# Editing a minibinder against the nucleoid-associated protein B1H07_02705

The target is the nucleoid-associated protein B1H07_02705 from Campylobacterota.

Target sequence: MFDPKDMSGMFEKLQEYSKQAREEQSQQIFNSSVGGGMVDISINGINEVVELNIDDELLDDKDSLKILLISAINDVLKQAEKNKEQQAVSLLSKVSPKTTE

Starting binder: SRRMRRLRRLWRLFEREARRFHRLMQRYADLVRQMKAAQAAGSPGGAALARRLRRQAEETHVEAARVFWKMLEIIYDYPQTAAQ

The predicted pose of the binder on its target:
């Protein structure tokens, strides 16, 4: 177990980094458009849906709507996860600069 | 209480990830040292080894970043109830 006294400054910095990281993620937007544009969805980096558009032609075709929605949702979640890894590497490099050439 | 049990669980998870992070960063530093030694040899074999070690160091750094990010996610939830 870490000694709280030994970690007080590091813990505060980590809390600061965690707040900054979450704020930056909430400002990022990822978009997916499927079915030739019949379904558009946008999420932010903390996985909140911020925009959803569905073409009126799909409202009478539940099977197609479900397929396209699942596709769009999965695509945008994949984009957000890929970006999270890139952010993690960037942040670690900033707080612990790499020594490789 | 339930809250205190939750805080203790979060702290144990954080410690586990912090130990893993420390080990990964030590391995990264060792791989970088070995890579530089292989480059300094100046031979084709040394260059090939250095390239392999660089790749291993980069992979280790990515894994360390993933663990570091997990530590930040854990700690984000921790101070919600802390009176300071």
């Amino acid at each position: 177990m870490f000694d709280p006294k030994d970690m007080s400054g590091m813990f505060e910095k980590l809390q600061e980094y965690s707040k900054q990281a979450r704020e930056e993620q909430s400002q990022q937007i990822f978009n997916s458009s499927v079915g030739g544009g019949m379904v558009d969805i946008s999420i932010n980096g903390i996985n909140e849906v911020v925009e959803l558009n569905i073409d009126d032609e799909l409202l009478d075709d539940k099977d197609s709507l479900k397929i396209l929605l699942i596709s769009a949702i999965n695509d945008v979640l994949k984009q957000a996860e890929k970006n999270k890894e890139q952010q993690a590497v960037s942040l670690l490099s900033k707080v612990s600069p790499k020594t490789t050439e | 209480s339930r809250r205190m049990r939750r805080l203790r669980r979060l702290w144990r998870l954080f410690e586990r990830e912090a130990r893993r992070f420390h080990r990964l960063m030590q391995r990264y530093a060792d791989l970088v040292r070995q890579m530089k030694a292989a480059q300094a040899a100046g031979s084709p074999g040394g260059a090939a080894l250095a390239r392999r070690l660089r790749r291993q160091a980069e992979e280790t750094h990515v894994e360390a970043a993933r663990v570091f990010w997990k530590m930040l996610e854990i700690i984000y939830d921790y101070p919600q109830t802390a009176a300071q």

Every structure and outcome here is a computed view of the interface, not a laboratory measurement.

## Trial 1: E to Y at position 15 and A to L at position 64

Predicted affinity following these two edits turns out lower. Originally, binder E15 in helix 1 rests against target F2, and binder A64 in helix 2 grazes target L92. The variant cannot be placed reliably on the target, so its contacts are unknown. Both side chains grow, and either could cause crowding. The starting design remains the baseline.

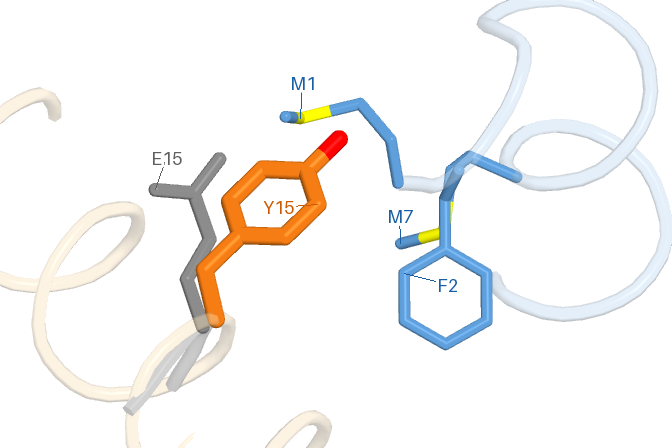
E to Y at position 15 near target M1, F2 and M7, with the old side chain gray, the new one orange and target residues blue. Throughout, dashed lines are the polar contacts of just the one model drawn; the text counts only contacts that most of the models share.

## Trial 2: E to V at position 15

Should this edit be made, recognition of the target is expected to continue essentially unaltered. Binder V15 meets target F2 just as E15 does, which suggests that this contact has no need of a negative charge. The edit is not kept.

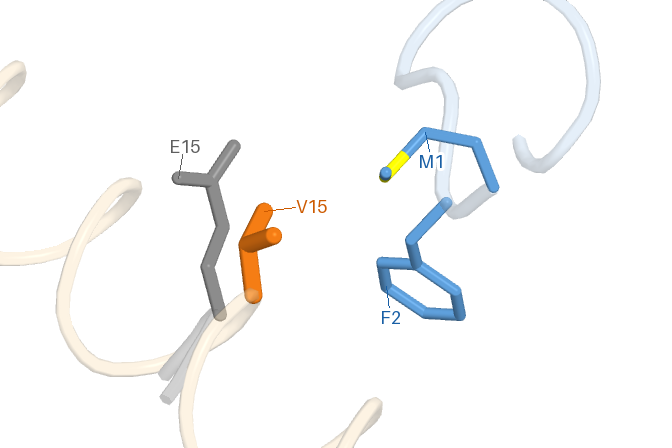
E to V at position 15, with target M1 and F2.

## Trial 3: F to Y at position 14 and E to N at position 15

So, this variant versus the baseline: they are predicted to bind about equally. Binder F14 lies against target M7 and L14, whereas Y14 retains only L14. Binder N15 leaves target F2 and just brushes M7. This part of helix 1 appears to tolerate some added polarity, but neither edit is adopted.

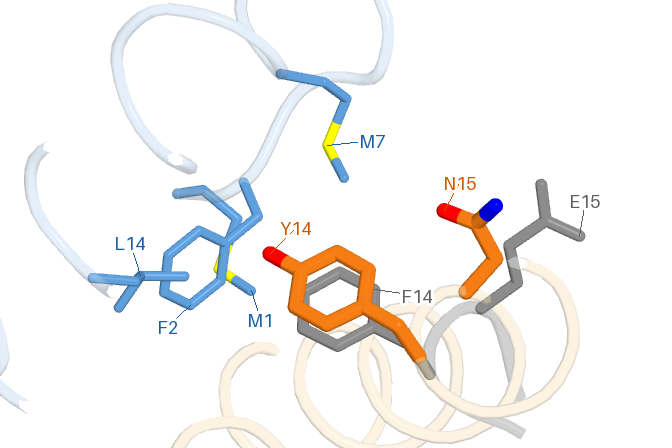
F to Y at position 14 and E to N at position 15, with target M1, F2, M7 and L14.

## Trial 4: M to N at position 25

Compared with the baseline, the binder carrying this edit shows a predicted loss of affinity. Binder M25, in helix 1, only skims target L92 and S96, and N25 makes no lasting contact. In helix 2, binder A65 also loses target L92, and binder L72 loses target Y17. The long, nonpolar methionine may support the surrounding packing in a way that a short amide cannot. M25 stays.

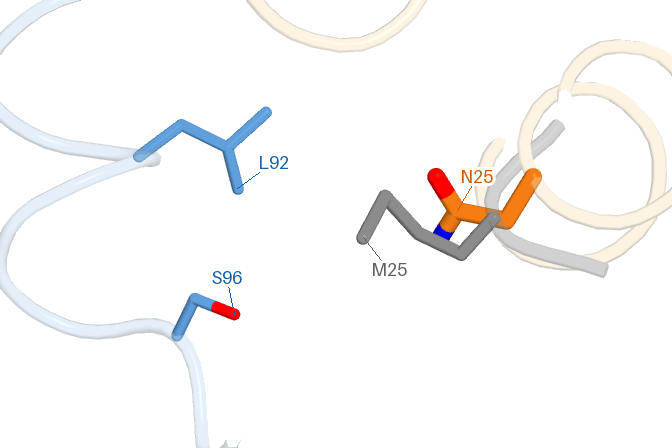
M to N at position 25, with target L92 and S96.

## Trial 5: E to Y at position 15

In a word, the prediction for this edit is neutral. Binder Y15 trades the glutamate's contact with target F2 for one with target M7. Since tyrosine alone is tolerated, the loss in trial 1 probably comes from leucine at binder position 64, alone or in combination. The baseline is unchanged.

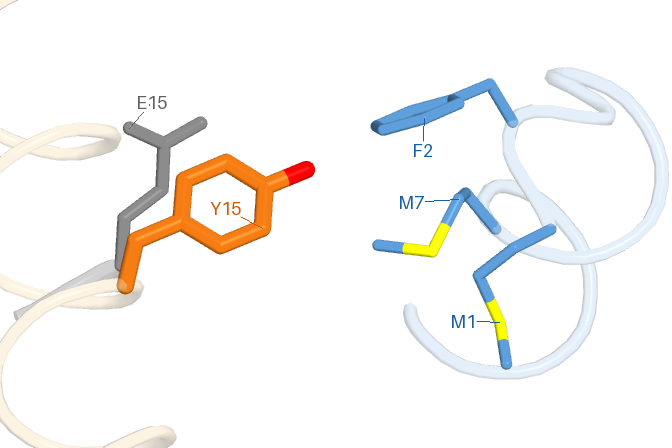
E to Y at position 15, with target M1, F2 and M7.

## Trial 6: R to W at position 54 and R to N at position 66

Computed affinity following these helix 2 edits turns out about the same. Binder position 54 has no persistent target contact with either side chain. Binder R66 forms a salt bridge with target E85, which N66 replaces with a hydrogen bond, and binder A83 gains contact with target F11. The charge pair seems replaceable, at least in this combination. Neither edit is kept.

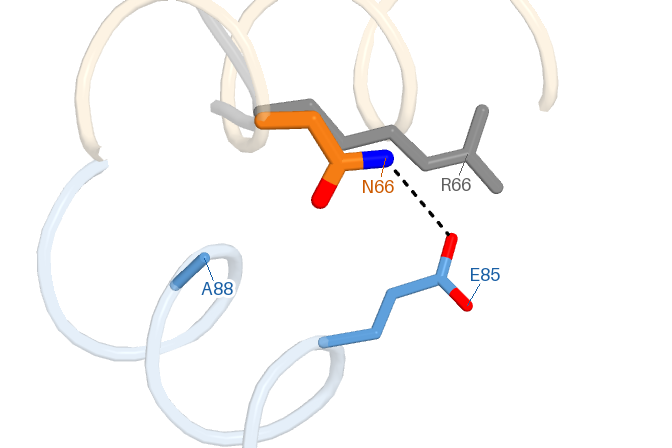
R to N at position 66, with target E85 and A88.

## Trial 7: Y to W at position 28

With this edit, recognition of the target is predicted to stay much as it is. Binder Y28, in helix 1, leans on K98 in the target's tail, while W28 makes only glancing contact with target T99. The tail may be too mobile to reward a bigger ring. Y28 stays.

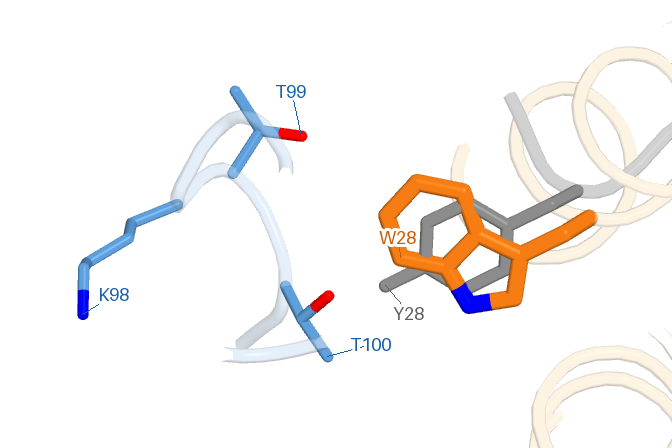
Y to W at position 28, with target K98, T99 and T100.

## Trial 8: F to W at position 21 and Y to D at position 76

Set against the baseline, this variant is predicted to bind more weakly. Binder F21 in helix 1 touches target L92. Binder Y76 in helix 2 lies against target S18 and R22 and hydrogen-bonds to R22. The variant yields no trustworthy arrangement of the complex. Tryptophan may be too bulky, or aspartate may be a poor substitute for a ring despite the nearby positive charge. The effects cannot be separated, and both edits are dropped.

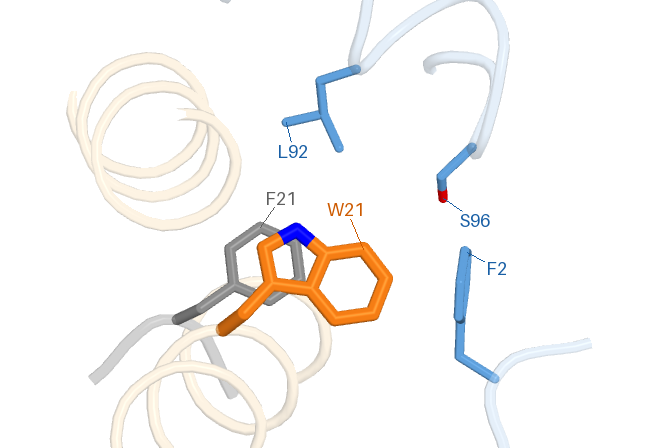
F to W at position 21, with target F2, L92 and S96.

## Trial 9: F to Y at position 68

Relative to the baseline, the binder carrying this edit shows a large loss of predicted affinity. Binder F68, in helix 2, nestles among target L14, L91 and V95, all hydrophobic. With Y68, no dependable binding geometry emerges. The only addition is a hydroxyl, which probably finds neither room nor a hydrogen-bond partner in this greasy pocket. F68 stays.

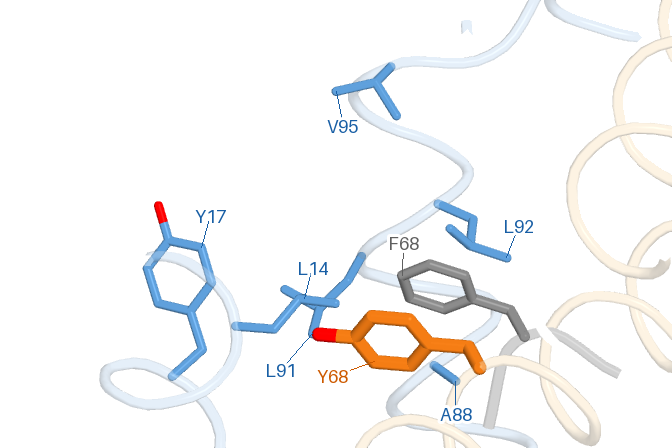
F to Y at position 68, with target L14, Y17, A88, L91, L92 and V95.

## Trial 10: I to V at position 75

Summed up in a word, the computed outcome is better. Binder V75, in helix 2, keeps the isoleucine's contacts with target F11, L14 and Q15. The gains appear in helix 1, where binder F14 picks up target M10 and F11, and binder A18 picks up target M7. Removing one carbon may let the target's helix settle closer to the binder. This variant becomes the baseline.

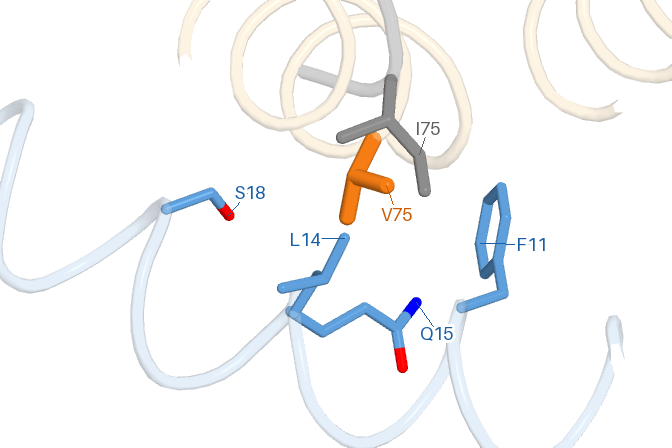
I to V at position 75, with target F11, L14, Q15 and S18.

## Trial 11: Y to K at position 76

Predicted affinity following this edit turns out much lower. Binder Y76 rests on target S18 and R22, but K76 hardly reaches S18. Binder W69 also loses target A21 and K84, and the salt bridge from binder E73 to target K84 breaks. Lysine puts a positive charge near target R22, yet trial 8, which includes a negative aspartate here, also fares worse. Loss of the ring is a plausible common cause. Y76 stays.

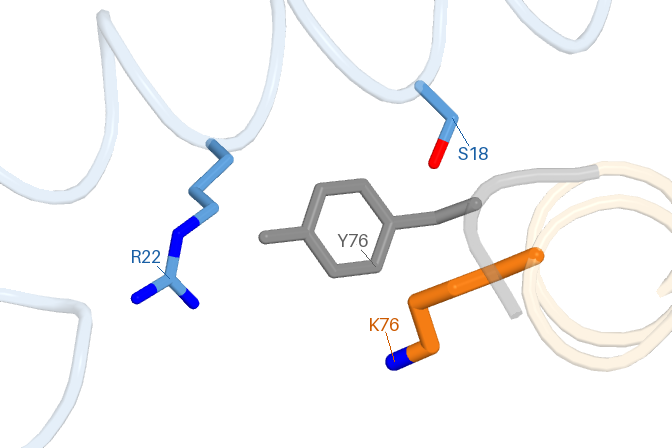
Y to K at position 76, with target S18 and R22.

## Trial 12: F to W at position 14 and R to P at position 66

Should both edits be made, recognition of the target is expected to deteriorate. Binder W14 keeps the contacts with target M10, F11 and L14 and adds a hydrogen bond to the backbone of target M7. Binder W11 gains target S8, while binder Y28 reaches target S96 and hydrogen-bonds to the backbone of P97.

Helix 2 pays a price. Binder P66 gives up the salt bridge to target E85, and binder V62, A65 and F68 lose target E85, L92 and V95, respectively. Proline lacks the backbone NH that a helix needs, making it the likelier culprit, though it is not tested alone. Both edits are discarded.

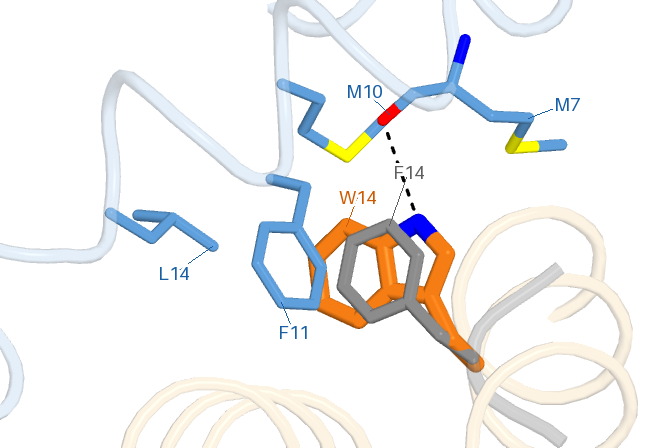
F to W at position 14, with target M7, M10, F11 and L14.

## Trial 13: F to Y at position 21

This variant versus the baseline: their modelled binding is about the same. Binder Y21 contacts target F2 and L92, as F21 now does, and binder H61 regains target K98. Unlike position 68, this site seems to have room for a hydroxyl. The edit is not carried forward.

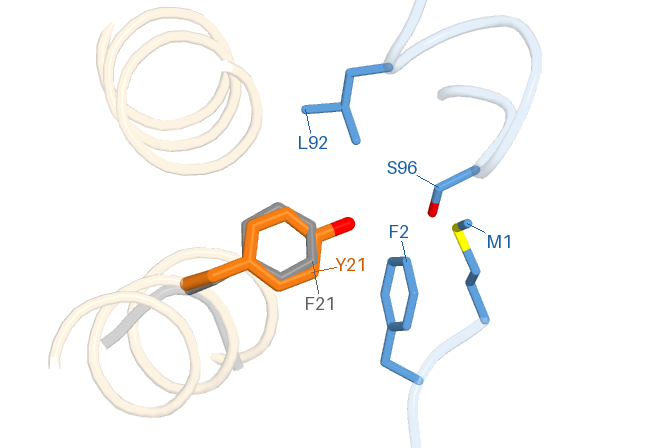
F to Y at position 21, with target M1, F2, L92 and S96.

## Trial 14: H to W at position 61 and R to A at position 66

In comparison to the baseline, this binder shows little change in predicted affinity. Binder H61, in helix 2, touches target L92, while W61 also spreads over S93, S96 and K98 and hydrogen-bonds to S93. Binder A18 gains target M10. However, binder A66 loses the salt bridge to target E85 and only grazes A88, and binder V62 loses E85 too. Gains and losses may cancel. The baseline stands.

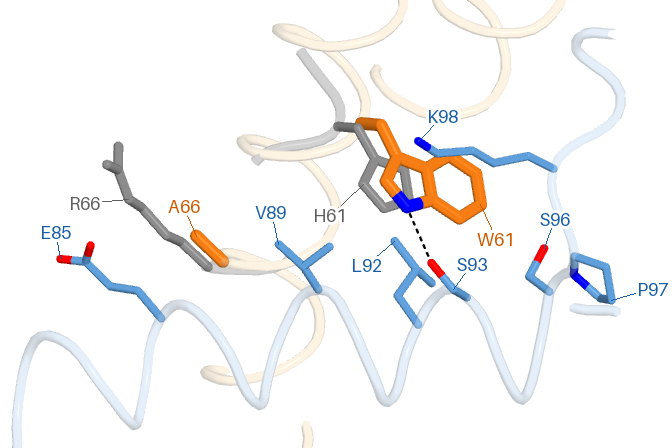
H to W at position 61 and R to A at position 66, with target E85, V89, L92, S93, S96, P97 and K98.

## Trial 15: A to S at position 65 and L to I at position 72

The short verdict on this pair is a far worse prediction. The contacts do not explain it: binder position 65 still meets target A88, V89 and L92, position 72 still meets target L14, Y17 and S18, and binder Y76 even recovers its hydrogen bond to target R22. Serine may bury a polar group among nonpolar ones, or isoleucine's branch near the backbone may suit helix 2 poorly. Neither is isolated, and neither is kept.

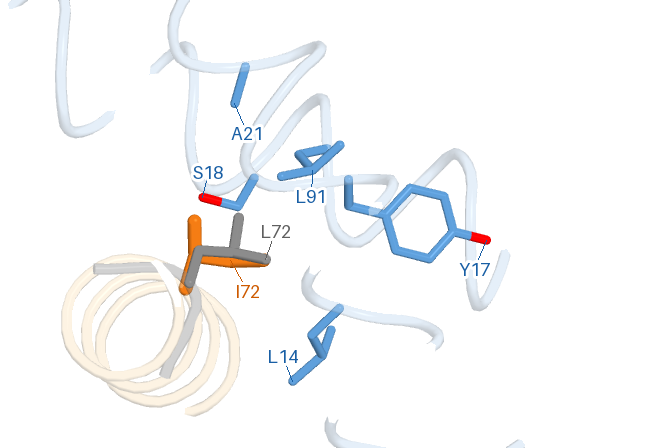
L to I at position 72, with target L14, Y17, S18, A21 and L91.

## Trial 16: H to W at position 61 and P to K at position 79

Modelled affinity following these edits turns out higher. Binder W61 again extends beyond target L92 to S93, S96 and K98, with a hydrogen bond to S93, this time with binder R66 retained. At the other end of helix 2, binder P79 scarcely meets target Q15, whereas the longer K79 lies against it and forms a hydrogen bond. Binder Y76 loses target S18. Either edit or both may supply the gain, and together they form the new baseline.

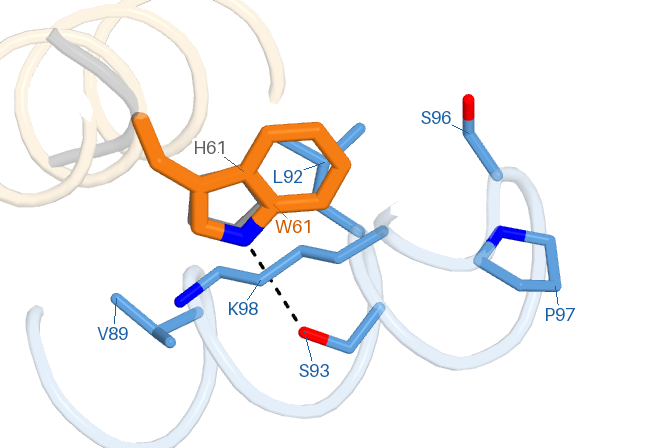
H to W at position 61, with target V89, L92, S93, S96, P97 and K98.

## Trial 17: H to M at position 22

If this edit is made, predicted recognition of the target remains about level. Binder H22, in helix 1, contacts target P4, and the flexible M22 adds target F2 and M10. Binder W61, however, loses its hydrogen bond to target S93, which may offset the wider nonpolar contact. H22 stays.

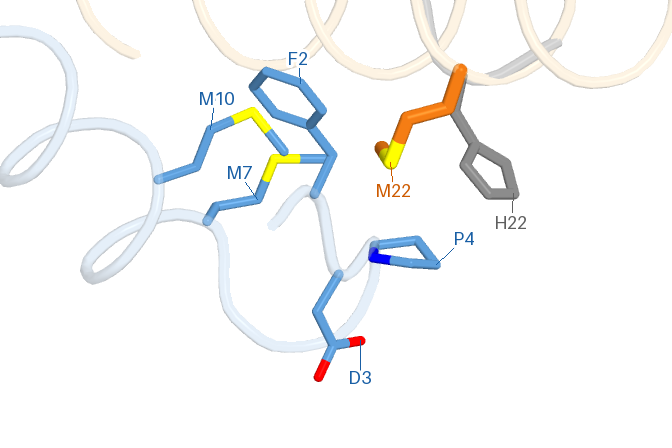
H to M at position 22, with target F2, D3, P4, M7 and M10.

## The final design

The best design comes from trial 16 and carries I to V at position 75, H to W at position 61 and P to K at position 79. It is predicted to bind far better than the start, with a confidently modelled interface.

Final binder: SRRMRRLRRLWRLFEREARRFHRLMQRYADLVRQMKAAQAAGSPGGAALARRLRRQAEETWVEAARVFWKMLEIVYDYKQTAAQ

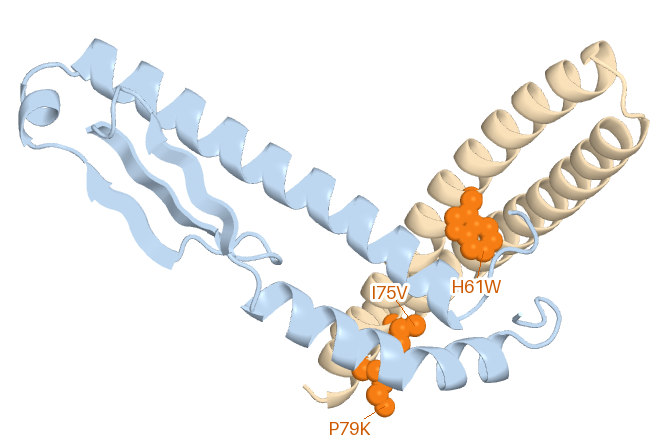
The whole final complex, with the target pale blue, the binder pale orange and side chains that differ from the start as orange spheres.

## What this target wants from a binder

The predictions favor a closely fitted, nonpolar core on binder helix 2. F68 sits among target L14, L91 and V95, flanked by small A65 against target A88, V89 and L92, and by L72 against target L14, Y17 and S18. Binder W69, never edited, spans the target's two helices. Valine is preferred to isoleucine at position 75.

Around that core, the predictions favor a ring at binder position 76 against target R22, and the pairing of binder W61 near target S93 with binder K79 at target Q15. Binder R66 and E73 form salt bridges with target E85 and K84, though the first appears replaceable. On helix 1, binder W11, F14, A18 and F21 cover the target's hydrophobic N-terminal residues, and M25 is worth keeping despite its slight contact. Positions 15, 22 and 28 tolerate the substitutions tried singly, without gain.

The edits to avoid, by prediction, are tyrosine at binder position 68, lysine at 76 and asparagine at 25. Leucine at 64, proline at 66, tryptophan at 21 with aspartate at 76, and serine at 65 with isoleucine at 72 are also suspect, though each change is seen only as part of a pair.